Designing a nanobody against an archaeal ACT domain-containing protein

The target is an ACT domain-containing protein from Archaea: MGMVESYRATIEWVGPAKLGTILLSAASRPGCSANLIETGGEVRLIVTIEDESIQSLRDTVDDLMVALADIEENDQ

The starting nanobody, numbered sequentially along its chain, is: QLQLQESGPGLVKPSETLSLTCTVSGGSINLSFYYWGWIRQPPGKGLEWIGHISSAFGTEYNPSLENRVTISVDTSKNQFSLKLSSVTAADTAVYYCARGRTRNSFGDHRGQGTLVTVSS

Co-folded model of the target and the binder:
Amino acid sequence: MGMVESYRATIEWVGPAKLGTILLSAASRPGCSANLIETGGEVRLIVTIEDESIQSLRDTVDDLMVALADIEENDQ
Amino acid sequence: QLQLQESGPGLVKPSETLSLTCTVSGGSINLSFYYWGWIRQPPGKGLEWIGHISSAFGTEYNPSLENRVTISVDTSKNQFSLKLSSVTAADTAVYYCARGRTRNSFGDHRGQGTLVTVSS
């Protein structure tokens, strides 16, 4: 069985742990792999998005960026 | 309050490079959650997307312009820029810099615009 070609994008963010936990929860959705890593009093959020379709990947990333931006702006 | 302001020469000679800078104030350039880019409006015509940059996709350009466009970011100055090479009269337009929430938006924040005329 051969490997299916896929497309990948990565979103990285660094900031306060409380906000990072909220962002992690929002990024934990189908097609996305999200992780928090502690880095000296802050956290690094790494979201990896993979999809077999470039158009679907772009749509997923757009939806995710909107959701994460909304959370960051509402946190003030 | 986040604000974007275009700057650069308003008159460019044919065959030369159009160069504009967008200065961002009231907030930082966040490439993680936003697209940062350029649009233009030729006289009497609609808005045309030029291109943008994000951490997820890097630079992306309008295919009709991609051979002539460079967008770059200087986070230390909180600025990003547009270079459009080999200009002709067809490149005369009002140029806007913008922050976008999605790749298909003309921005939730946009500068006032700056007219660039290509003329001998």

Every structure and binding effect described here is computed, and none has been measured.

1. What does Phe33Met + Tyr35Asn do to the starting nanobody? Prediction: This design is expected to be a much weaker binder. Both replacements are in CDR1, where Phe33 nestles among target Ile11, Trp13, Leu23, Leu68, Ala69 and Glu72, and Tyr35 hydrogen-bonds to target Asp62 while resting on Met65. Losing two rings probably removes important packing, but the new complex cannot be modelled reliably enough to tell.

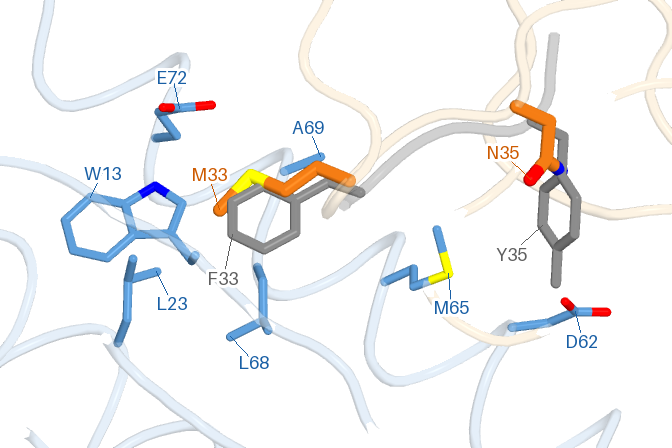
Phe33Met + Tyr35Asn, with old side chains in gray, new ones in orange and target residues, including Trp13, Asp62 and Met65, in blue. Here and below, any dashes link polar atoms that lie close in one sampled model; a bond that most other predictions lack is treated as absent in the text.

2. What about Phe33Met + Arg101Leu? Prediction: The pair is predicted to destabilize the complex greatly. Besides the Phe33 ring, it removes a CDR3 arginine that forms a salt bridge with target Asp70 and a hydrogen bond to the Val66 backbone. Again, no dependable binding arrangement emerges. Phe33Met is the shared suspect, although neither design tests it alone.

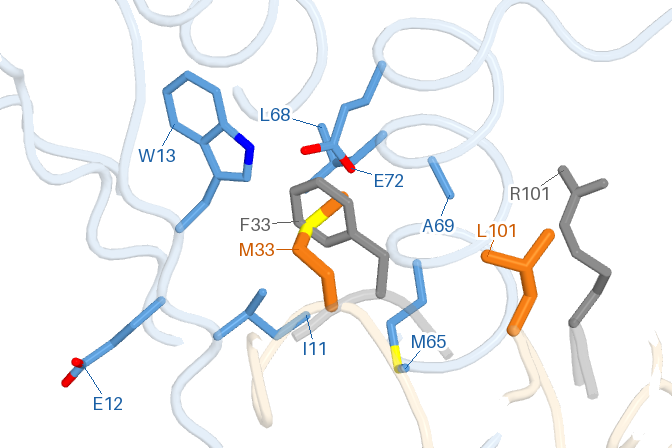
Phe33Met + Arg101Leu, with target residues including Ile11, Trp13 and Leu68.

3. How does Tyr35Val + Ala56Ser fare? Prediction: Binding is expected to stay about the same, so the starting design is kept. Val35 loses the tyrosine's hold on target Asp62 and Met65, while Ser56 in CDR2 makes a backbone-to-backbone hydrogen bond with target Glu12. The nanobody shifts, gaining contacts with target Glu72 and Glu73 and giving up several with Arg58. These gains and losses may cancel.

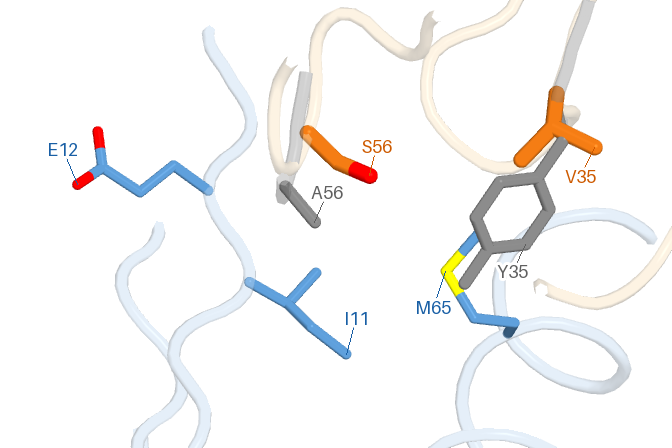
Tyr35Val + Ala56Ser near target Ile11, Glu12 and Met65, with the old binder laid onto the new pose.

4. What is the effect of Ser32Tyr + Phe57Leu? Prediction: The complex is predicted to be about as stable as before, and the pair is not adopted. Binder position 32 trades a hydrogen bond to the target Glu12 backbone for packing against Ile11 and Glu12. In CDR2, Leu57 lies against target Arg58 and Val61 as phenylalanine does, suggesting that leucine can serve here, at least alongside Tyr32.

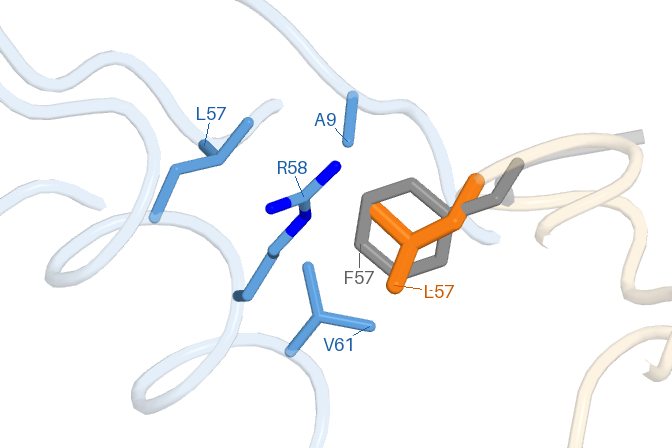
Phe57Leu beside target Ala9, Leu57, Arg58 and Val61.

5. What happens with Phe33Leu alone? Prediction: A weaker binder is expected. Leucine still reaches target Trp13, Leu68, Ala69 and Glu72, but no longer Ile11 or Leu23. This largely hydrophobic pocket between strand and helices seems to need the size and shape of the ring as well as its nonpolar character.

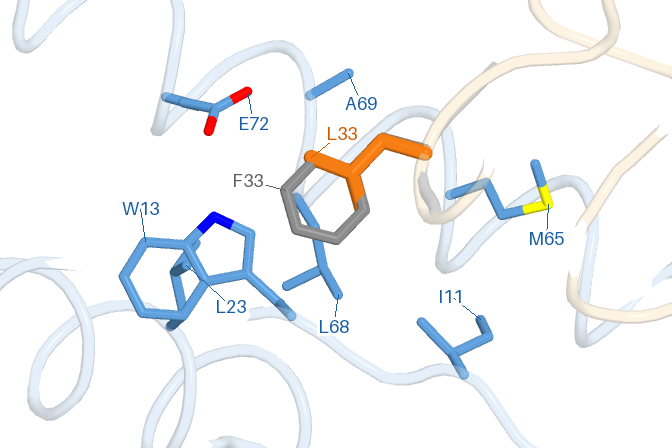
Phe33Leu among target residues including Ile11, Trp13, Leu23 and Leu68.

6. Where does Tyr35Thr + Phe57Gly lead? Prediction: These replacements are predicted to destabilize the complex. Neither small residue keeps a lasting contact, whereas the original rings cover target Arg58, Val61, Asp62 and Met65. The nanobody also moves, breaking the salt bridge from its Glu60 to target Arg58. Stripping both rings from this helix face probably leaves too little to hold it.

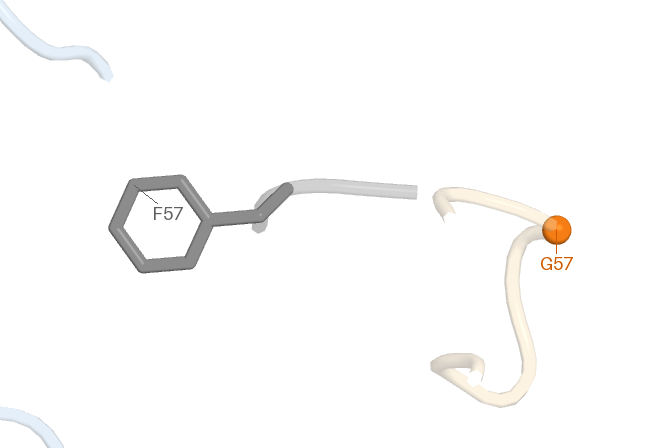
Phe57Gly, with the old binder laid onto the new pose and no target residue near enough to draw.

7. How does Arg101His affect binding? Prediction: This design is expected to be a stronger binder and becomes the best design so far. Histidine sits against target Val66, giving up arginine's hydrogen bond to that backbone and its salt bridge with Asp70. Binder Asp108 also no longer lies close to the similarly charged target Glu73. Compact packing and reduced repulsion may outweigh the lost polar bonds.

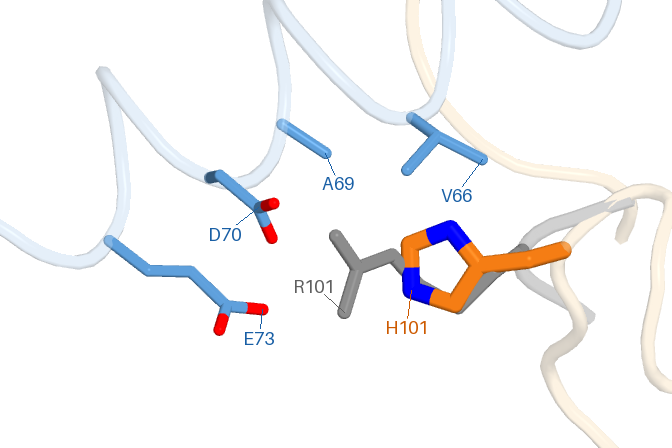
Arg101His beside target Val66, Ala69, Asp70 and Glu73.

8. With His101 in place, what does Tyr34Asp do? Prediction: It is predicted to destabilize the complex. Tyr34 in CDR1 covers target Ala69 and hydrogen-bonds to Glu73, while aspartate only grazes target Met65. A few contacts appear elsewhere, but a short, negative side chain is probably a poor match for this acidic helix.

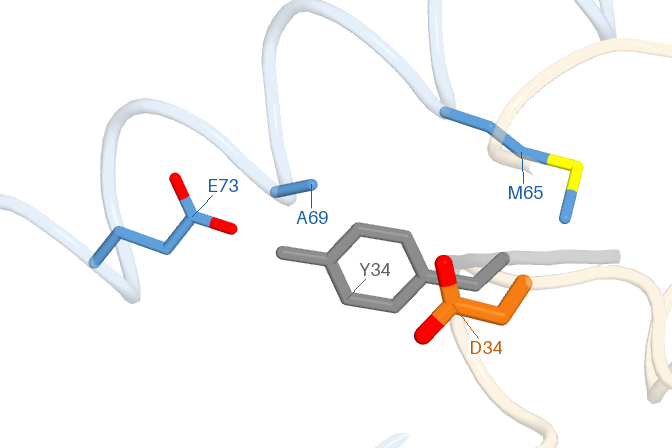
Tyr34Asp with target Met65, Ala69 and Glu73.

9. What comes of Phe57Asp + Thr102Arg? Prediction: The nanobody is expected to be a far weaker binder. Its Arg102 keeps threonine's contact with target Asp62 and adds a salt bridge to Asp63. However, binder Asp57 abandons the packing on target Arg58 and Val61, and binder Asn30 and Ser32 lose their hydrogen bonds to target Glu72 and Glu12. Exchanging a hydrophobic ring for a charge is a plausible cause, though Arg102 may contribute.

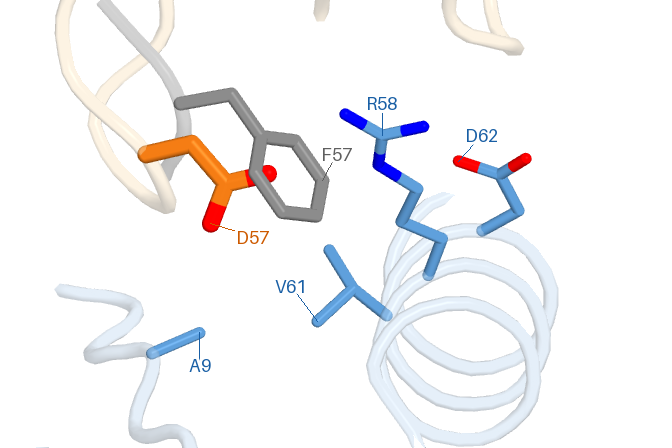
Phe57Asp near target Ala9, Arg58, Val61 and Asp62.

10. How does His101Arg + Thr102Gly compare? Prediction: The pair is predicted to stabilize the complex and is carried forward. The restored arginine keeps histidine's packing on target Val66 and forms salt bridges with both Asp70 and Glu73. Binder Gly102 only brushes target Asp62 and Val66. This design differs from the start by Thr102Gly alone, so glycine accounts for the advance over that sequence, perhaps by letting CDR3 position its arginine better.

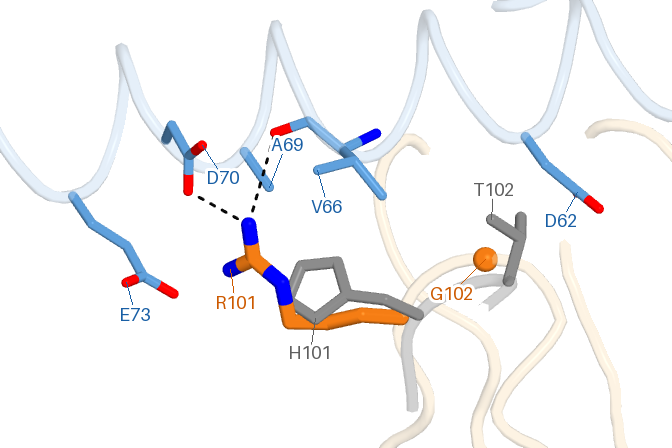
His101Arg + Thr102Gly with target Asp62, Val66, Ala69, Asp70 and Glu73.

11. What does Ser55Tyr + Asp108Ser change? Prediction: The result is expected to be a stronger binder, making it the best design so far. Ser55 in CDR2 hardly reaches target Thr10, but tyrosine lies along the strand at Thr10, Ile11 and Glu12 and hydrogen-bonds to Glu12. Binder position 108 has no lasting contact before or after. The tyrosine offers the more visible explanation, but removing a negative charge may also help against an acidic target.

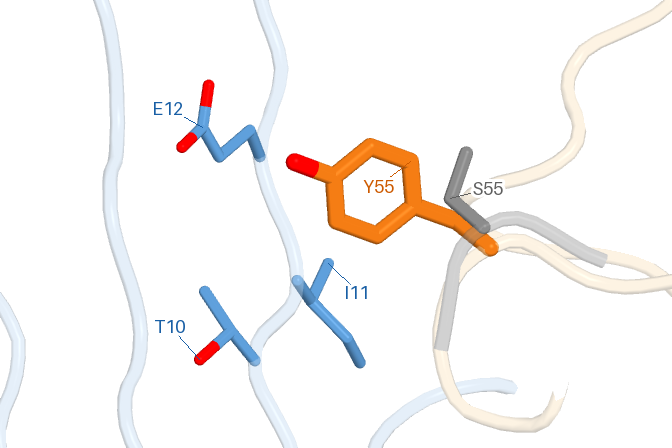
Ser55Tyr beside target Thr10, Ile11 and Glu12.

12. What follows from Tyr55Lys + Ala56Trp? Prediction: A large destabilization of the complex is predicted. Binder Trp56 presses against target Ile11, Glu12 and Met65, but Lys55 retains none of the tyrosine's strand contacts. The hydrogen bonds from binder Asn30 and Ser32 also disappear. Tyr55 may be hard to spare, or the bulky tryptophan may disturb neighboring CDR1.

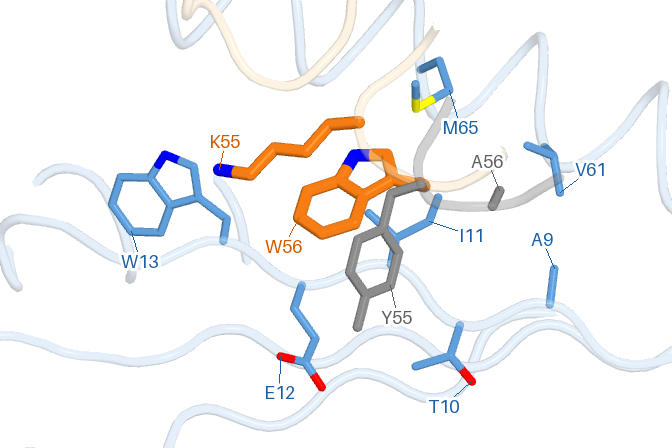
Tyr55Lys + Ala56Trp with target residues including Thr10, Ile11, Glu12 and Met65.

13. How does the complex respond to Ser32Gly + Tyr34Met? Prediction: It is predicted to become much less stable. Glycine loses serine's hydrogen bond to the target Glu12 backbone. Methionine still covers target Ala69 but has no hydroxyl to offer Glu73. CDR1 thus loses polar links to both strand and helix, and packing alone apparently cannot make up for them.

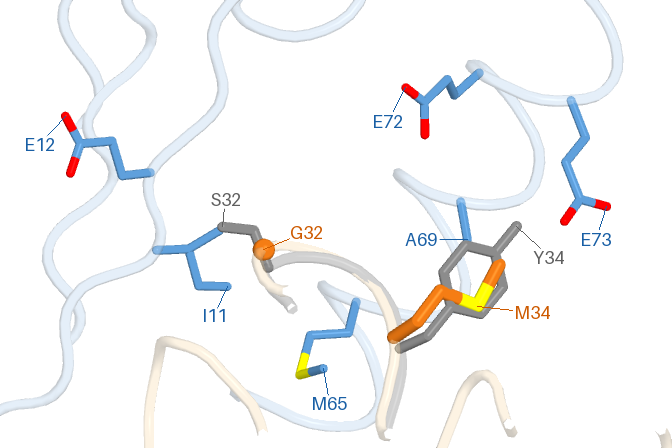
Ser32Gly + Tyr34Met with target residues including Glu12, Ala69 and Glu73.

14. What about Tyr55Ser + Gly100Ala? Prediction: This design is expected to be a much weaker binder. Serine merely skims target Thr10, Ile11 and Glu12, losing the tyrosine's packing and hydrogen bond. CDR1 contacts rearrange too, with binder Asn30 and Phe33 letting go of target Glu72. The outcome fits a useful role for Tyr55, although binder Ala100, which makes no persistent contact, could alter the shape of CDR3.

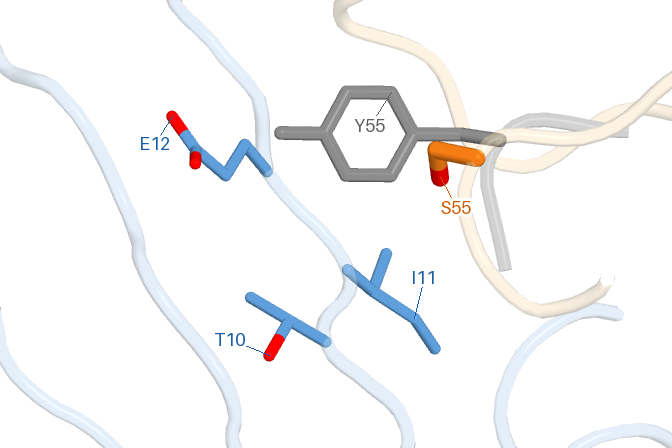
Tyr55Ser beside target Thr10, Ile11 and Glu12.

15. What does Phe57Met do by itself? Prediction: It is predicted to destabilize the complex sharply. Methionine keeps the contacts with target Arg58 and Val61 and adds one with target Leu57, so the contacts do not explain the result. One possibility is that its flexible chain fits less firmly than a ring or a branched leucine.

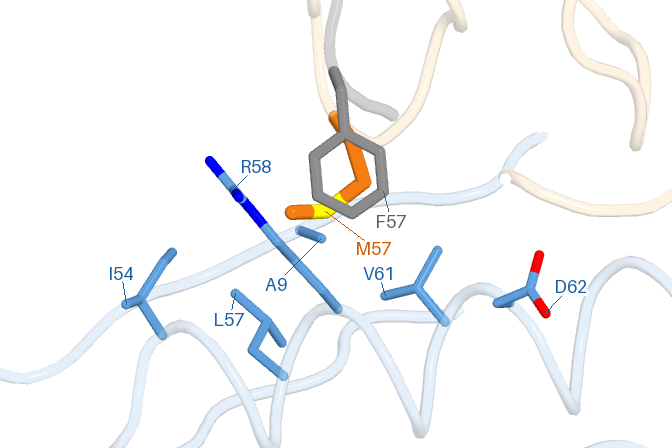
Phe57Met among target residues including Leu57, Arg58 and Val61.

16. How does Tyr34Val fare? Prediction: The replacement is expected to give a weaker binder. Valine makes only glancing contact with target Ala69 and Glu73 and cannot supply tyrosine's hydrogen bond. Binder Asn30, Ser32 and Tyr35 also lose their original hydrogen bonds, while new CDR1 contacts form with target Glu72 and Glu73. As with aspartate, the side chain seems too short for the job.

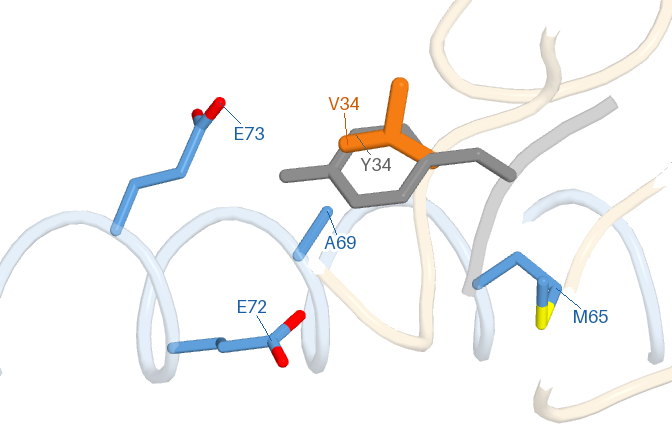
Tyr34Val with target Met65, Ala69, Glu72 and Glu73.

The best design overall is design 11, which carries Ser55Tyr + Thr102Gly + Asp108Ser and is expected to be a much stronger binder than the starting nanobody: QLQLQESGPGLVKPSETLSLTCTVSGGSINLSFYYWGWIRQPPGKGLEWIGHISYAFGTEYNPSLENRVTISVDTSKNQFSLKLSSVTAADTAVYYCARGRGRNSFGSHRGQGTLVTVSS

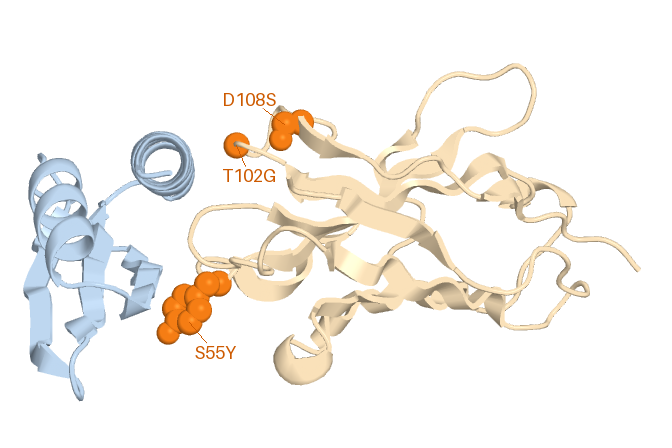
The final complex, with the target in pale blue, the binder in pale orange and Ser55Tyr + Thr102Gly + Asp108Ser marked by orange spheres.

What does this target want from a binder? The predictions favor aromatic side chains across CDR1 and CDR2. Binder Phe33 fills the pocket around target Trp13, Leu23 and Leu68, and binder Phe57 covers target Arg58 and Val61. Tyrosines at binder positions 34, 35 and 55 combine packing with hydrogen bonds to target Glu73, Asp62 and Glu12, respectively. Single replacements support the choices at 33, 34 and 57, while the evidence for 35 and 55 comes from pairs. The binder's small polar Asn30 and Ser32 add hydrogen bonds that several predicted weaker binders lack.

In CDR3, the predictions favor positive charge facing the acidic helix, together with glycine at 102. Binder Arg99 pairs with target Glu73, binder Arg101 with target Asp70 and Glu73, and binder Arg103 with target Asp59 and Asp62. From CDR2, Glu60 meets the target's positive Arg58. More salt bridges are not automatically better, since histidine is preferred at binder position 101 when threonine follows it.

The predictions argue against shrinking Phe33, shortening Tyr34, putting aspartate or methionine at 57, or giving up Tyr55. They favor keeping these binder rings in place and adding contacts around them.